The target is a nucleotidyltransferase domain-containing protein from Sphaerotilaceae: MTAPADEAALAARLSIEPHHLALVRQILARLLPEREVWAFGSRAGGGAHPPKPWSDLDLAVIGAHALTLDEQAALAEAFSESDLPWRVDVVDWATLDEAFRARIAAARLLVLSGSQRSGSR

The starting design is a 71-residue minibinder: DRRSRYRRYFRYLIEIAARFLDAGKFAKDDDNRLRYEYYKKRFESKLEQFKKMSDPETVEKLIKELFKRRR

Co-folded model of the target and the binder:
Amino acid sequence: MTAPADEAALAARLSIEPHHLALVRQILARLLPEREVWAFGSRAGGGAHPPKPWSDLDLAVIGAHALTLDEQAALAEAFSESDLPWRVDVVDWATLDEAFRARIAAARLLVLSGSQRSGSR
Amino acid sequence: DRRSRYRRYFRYLIEIAARFLDAGKFAKDDDNRLRYEYYKKRFESKLEQFKKMSDPETVEKLIKELFKRRR
Repeated sequence: MTAPADEAALAARLSIEPHHLALVRQILARLLPEREVWAFGSRAGGGAHPPKPWSDLDLAVIGAHALTLDEQAALAEAFSESDLPWRVDVVDWATLDEAFRARIAAARLLVLSGSQRSGSR
Repeated sequence: DRRSRYRRYFRYLIEIAARFLDAGKFAKDDDNRLRYEYYKKRFESKLEQFKKMSDPETVEKLIKELFKRRR
């Protein structure tokens, strides 16, 4: 039952509304059960400029295996059909080169923790 | 259904193509250049995945259907 307080704190750090963060988490958990997801980019403190109200929410899906086309397309459709006031861009960590991974890791916020029995922490 | 799934994939491919082209307009600075290279590779990879999952006849029928519906 810590989700509302956790949610409000994370939403403030991302410069988004808590109920919008809740919707993002709901879509991710439904379509990508058990995957860890990070926010990056301007909303997570990355880059030279603070986010604007319309700035994308940039998300990285973490893991060793790549997302399928079906997963990627379903995510894009779900976010497109949502009433979120900004775009959501989902990148697939497993397919990124080292330079992009380093950029993301340098300024990221945990949006959704994966379901882990081992390997987490 | 299969046709509905292919339409979803096709719309997704158009979306990432748009992101790829937008990133290319601003590829002068390092941040946009990294995004440009990522979106380019993402588009190419997903296009190949779509080609492997579909046959040319099915893809052509979807394109013809989309053009008919625009009337």

The site has two adjoining parts. Binder helix 1 lies along a target helix, where nonpolar L69, A73 and A76 sit among D70, Q72 and E77. Binder helix 2 crosses the target's strand acids D58 and D89 and reaches a hydrophobic patch formed by V91, L96 and F100. All structures and binding changes described here are computed, and none has been measured. Each step mutates the incumbent, the best design so far.

The first step pairs R8G with E15R in helix 1 and is predicted to diminish binding. Binder R8 lies against target A73 and forms a salt bridge with E77, whereas E15 only grazes target A76. Glycine removes that side chain and may weaken the helix, but the mutant cannot be placed reliably, and neither mutation can be blamed alone.

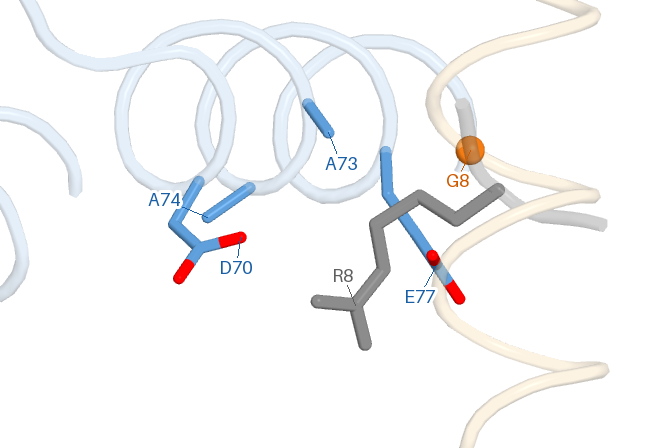
R8G, with the old side chain in gray, the new residue in orange and target D70, A73, A74 and E77 in blue. In every panel, a dashed line is a polar contact in that particular model; the text follows the consensus of the predictions, so the two can differ.

K46N, in helix 2, is predicted to boost binding greatly and gives the new incumbent. The lysine hydrogen-bonds to the backbone of target L67. Asparagine bonds to target Q72 instead and stays against L69, which binder Q49 now also meets. A short, neutral amide seems to suit this partly nonpolar spot better than a long cation.

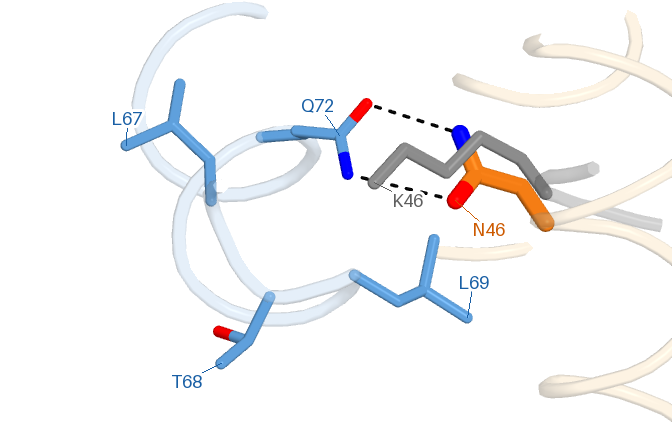
K46N beside target L67, T68, L69 and Q72.

With R5A and Y9F in helix 1 and R35E and R42L in helix 2, predicted affinity falls sharply. In the incumbent, binder R5 brushes target D70, Y9 and R42 hydrogen-bond to target D70 and Q72 respectively, and R35 pairs with target D58 and D89. No dependable pose emerges for the mutant. Removing polar partners while pointing glutamate toward acids is a plausible cause.

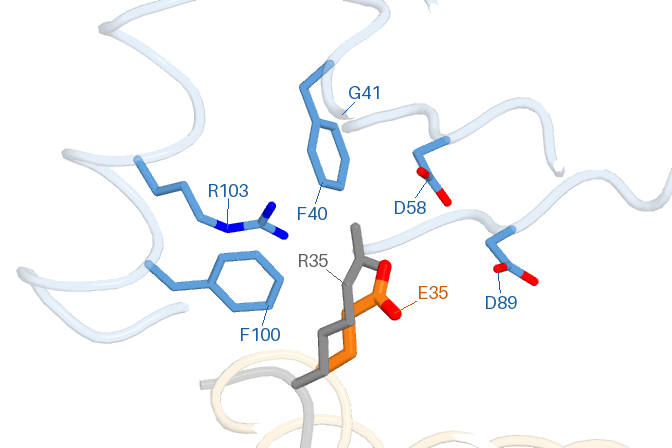
R35E among target F40, D58, D89 and F100.

Y9A and Q49A, one in each helix, leave predicted affinity about the same and are not retained. Binder position 9 loses target A73 and the hydrogen bond to D70, but both alanines still touch L69. New contacts, from binder R8 to target A74 and binder F50 to target L69, may compensate.

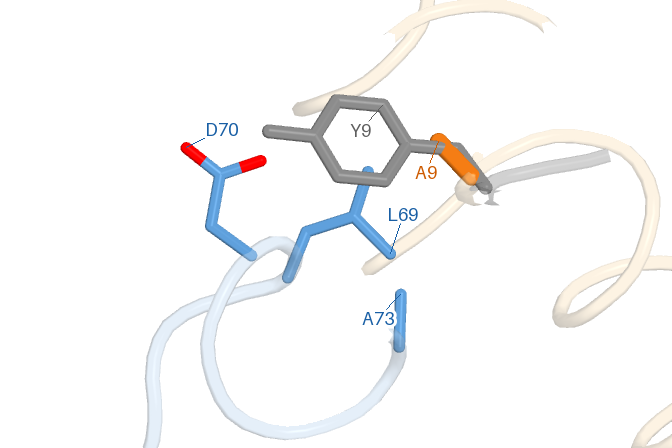
Y9A facing target L69, D70 and A73.

L34A, in helix 2, is computed to be unfavorable. The leucine rests against target A99, F100 and R103, whereas alanine keeps no lasting contact. Since this mutation stands alone, it suggests that the position needs enough bulk to reach the edge of the hydrophobic patch.

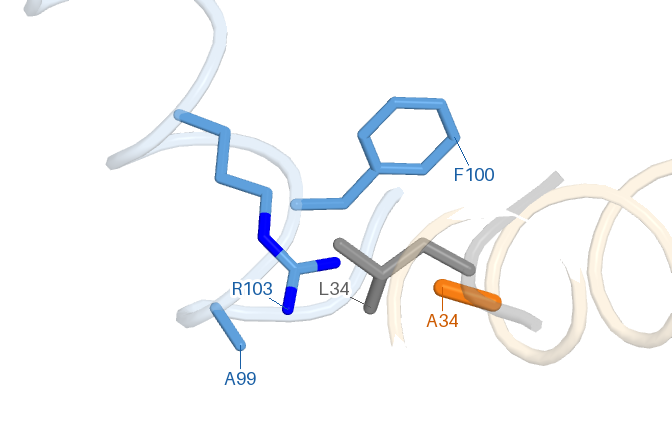
L34A opposite target A99, F100 and R103.

At the next position, R35F is computed to be neutral, and the incumbent stands. Phenylalanine gives up the salt bridges to target D58 and D89, keeps F40 and adds F100. Binder R19 also loses target D56, and binder L34 loses target A99. Aromatic packing apparently offsets these losses.

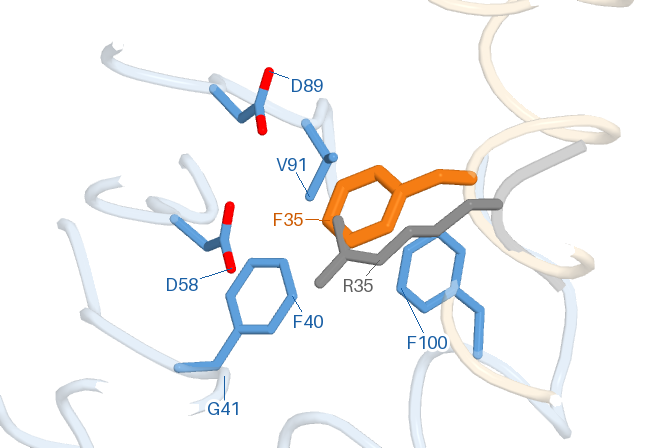
R35F with target F40, D58, D89 and F100.

The next step combines Y9N, Y12F, R19E and D22E in helix 1, and predicted affinity rises, so all four are carried forward. Binder N9 preserves the contact with target L69 and the hydrogen bond to D70. Binder F12 covers the same surface as tyrosine, without its bond to target Q72. Binder R19 pairs with target D56 and D89 but lies near R87; glutamate reverses this, pairing with R87 while lying near D89. Binder position 22 has no stable contact in either form. This step alone cannot apportion the gain.

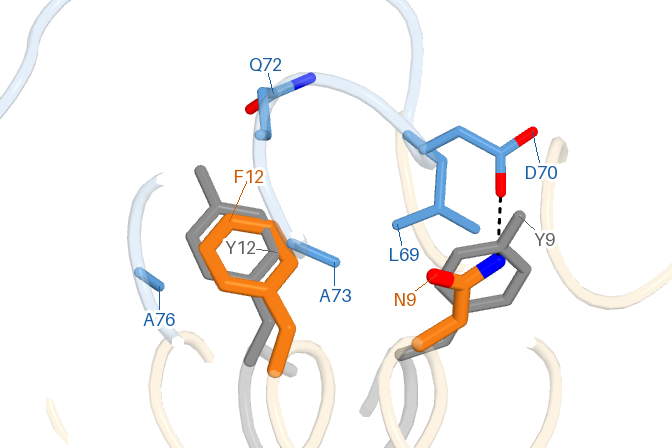
Y12F and Y9N against target L69, D70, Q72, A73 and A76.

R8V and N9Y in helix 1, with L34I and F50V in helix 2, bring no appreciable change in predicted binding and are dropped. The binder shifts on the target. Its V8 trades the arginine's contacts, including a salt bridge to target D70, for A76, while its Y9 spreads over target L69, Q72, A73 and A76. Binder I34 retains only target F100, and V50 scarcely reaches target L69. The new arrangement seems to recover about as much as it surrenders.

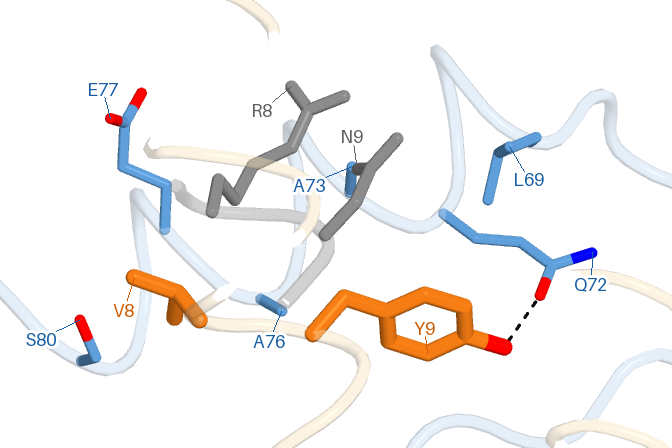
N9Y and R8V near target L69, Q72, A73 and A76, with the old binder laid onto the new pose.

Predicted affinity holds steady with Y39A and R42Q in helix 2, so the incumbent remains. Target D89 loses its hydrogen bond from binder Y39 and its salt bridge from R42. The glutamine bonds to target Q72, where the arginine reaches the V90 backbone. These links to D89 therefore appear dispensable, at least in this combination.

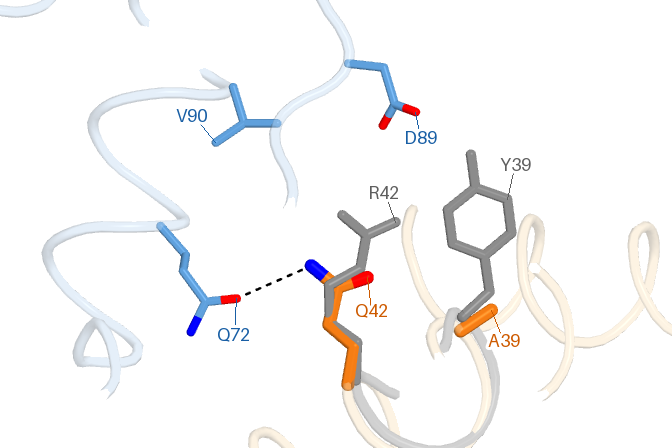
R42Q and Y39A beside target Q72, D89 and V90.

E15L, in helix 1, makes little difference to computed binding and is not kept. Glutamate skims target A76, and leucine only skims A76 and R87, probably burying too little surface to matter.

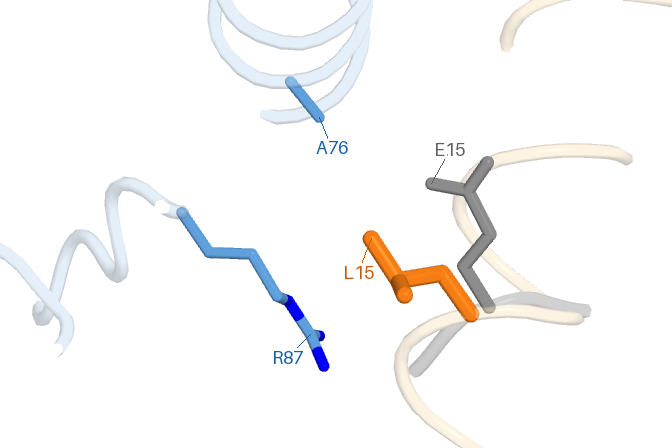
E15L near target A76 and R87.

S45K, in helix 2, is likewise predicted to be neutral and is set aside. Serine has no persistent partner, and the longer lysine just reaches target A66 and T95, consistent with a position on the rim of the interface.

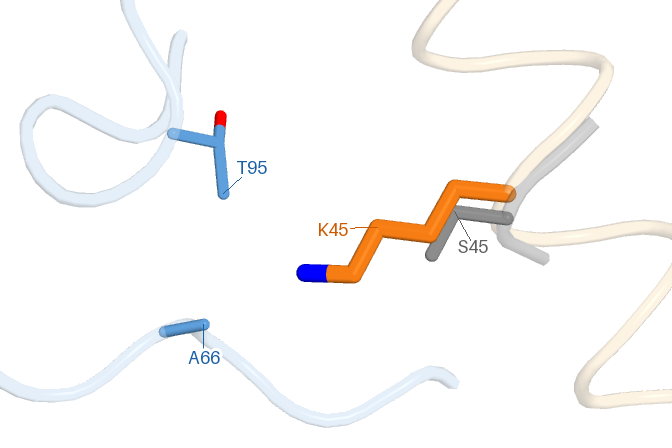
S45K near target A66 and T95.

R5M in helix 1 and Y39W in helix 2 are together predicted to diminish binding. Methionine still touches target D70 but cannot form the arginine's salt bridge, and tryptophan loses the tyrosine's hydrogen bond to target D89. Binder R8 and R35 also lose their bridges to target D70 and D58, respectively. Because Y39A is tolerated alongside R42Q, lost charge pairing or tryptophan's bulk is a likelier cause than the missing hydroxyl.

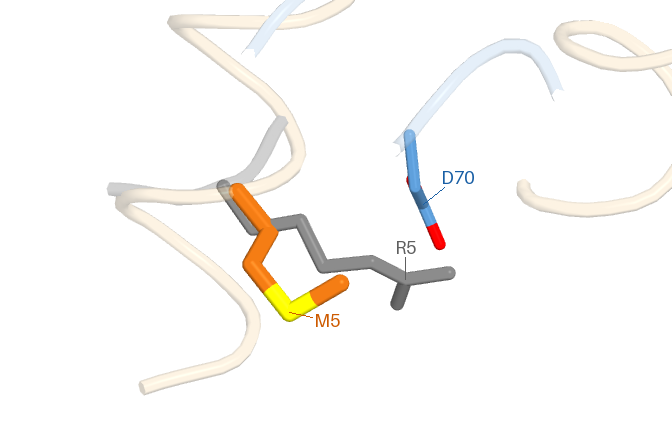
R5M next to target D70.

R11N in helix 1 and D30P in helix 2 are computed to be favorable, and this design becomes the incumbent. Binder position 11 makes no lasting contact before or after, and proline loses the aspartate's faint contact with target R103. Elsewhere, binder L13 meets target L69, binder R8 moves its salt bridge from target D70 to E77, and binder D31 loses its bridge to target R103. The contacts do not clearly explain the gain, although proline might help define the start of helix 2.

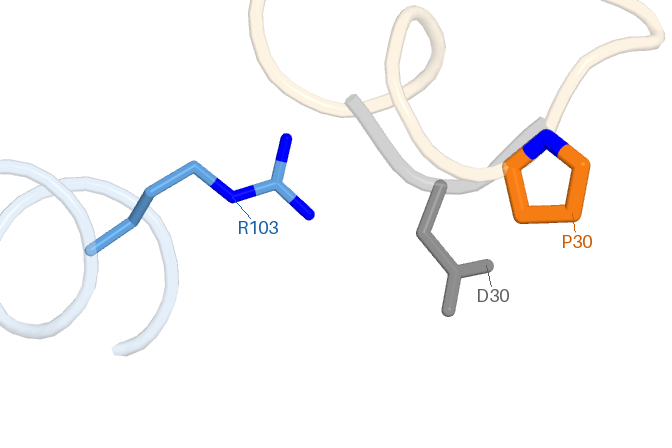
D30P next to target R103.

Combining F12W in helix 1 with L34I, Q49E and F50M in helix 2 is predicted to diminish binding severely. Tryptophan gains a hydrogen bond to target Q72 but leaves L69, as does binder L13. Binder E49 and M50 still touch target L69, though the glutamine's bond to its backbone is gone, and binder I34 loses target A99. A poorer fit around target L69 is a reasonable inference, but no mutation is isolated.

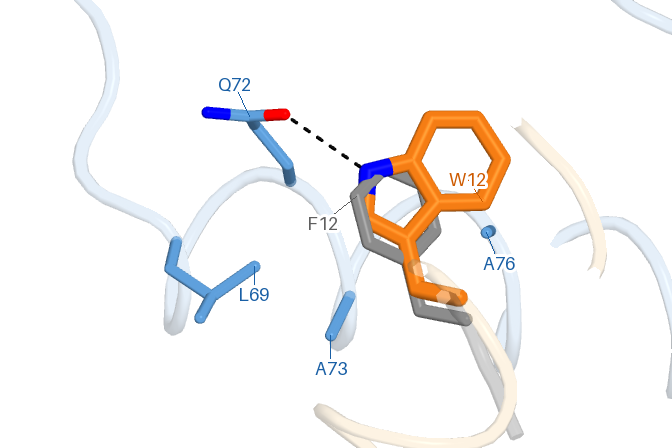
F12W against target L69, Q72, A73 and A76.

E19R restores the starting residue in helix 1, and predicted affinity falls steeply. Arginine forms salt bridges with target D56 and D89, yet replaces glutamate's attraction to target R87 with a like-charge approach. Binder L13 also loses target L69. Complementing R87 thus appears to matter more than pairing with the nearby acids, which suggests that R19E contributes to the earlier four-mutation gain.

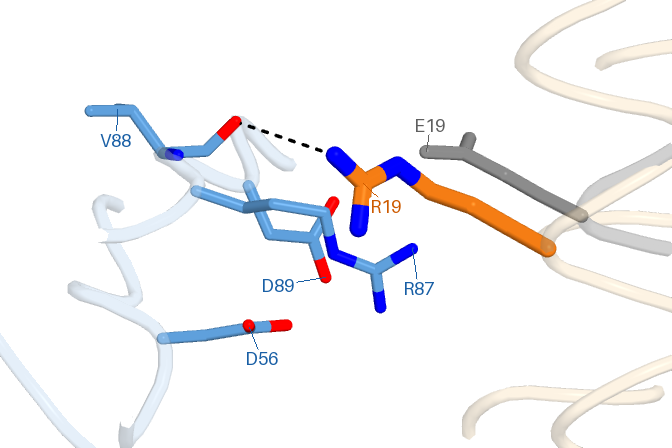
E19R among target D56, R87, V88 and D89.

E19R together with L34D in helix 2 is computed to be strongly unfavorable. Binder R19 again pairs with target D89 while sitting close to R87. Aspartate gains a salt bridge to target R103 but loses the leucine's contact with A99. Since E19R alone carries a large predicted cost, the effect of L34D is unclear, beyond its failure to rescue the design.

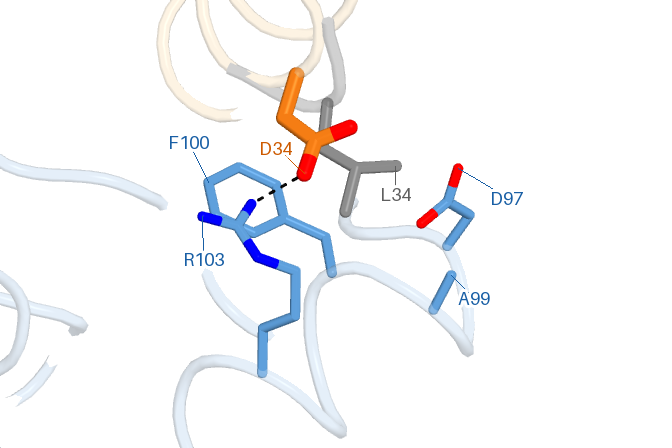
L34D opposite target D97, A99, F100 and R103.

The best design overall carries Y9N, R11N, Y12F, R19E, D22E, D30P and K46N, and is predicted to bind far better than the start, with a confidently modelled interface.

Its sequence is: DRRSRYRRNFNFLIEIAAEFLEAGKFAKDPDNRLRYEYYKKRFESNLEQFKKMSDPETVEKLIKELFKRRR

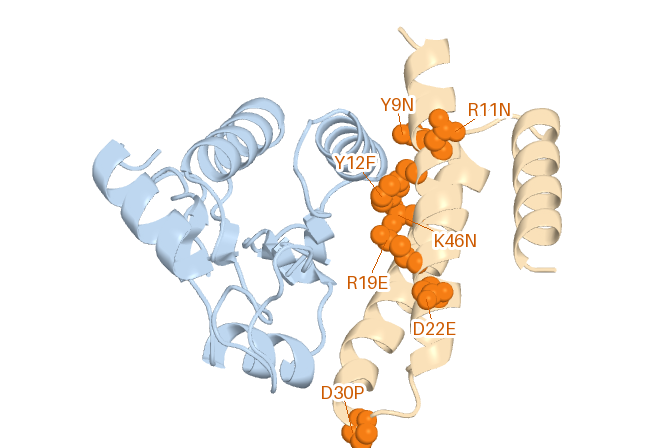
The final complex, with the target pale blue, the binder pale orange and side chains that differ from the start as orange spheres.

The predictions favor a binder that surrounds target L69, here with N9, F12, L13, N46, Q49 and F50. The clearest preferences come from single mutations in the binder: a short amide at 46 to bond with target Q72, an acid at 19 to meet target R87, and a leucine-sized hydrophobic residue at 34 to reach target A99 and F100. Arginines at binder positions 5 and 8 appear to suit target D70 and E77, though that evidence comes from combined mutations. Binder Y38 covers target V91, L96 and F100, but is never varied. Binder positions 15 and 45 tolerate the changes tried, and 35 accepts arginine or phenylalanine.

The predictions disfavor arginine at binder position 19 and alanine at 34 and, less certainly, glycine at 8, tryptophan at 12 and an acid at 35. They favor matching each charge to its whole neighborhood on the target over simply adding salt bridges.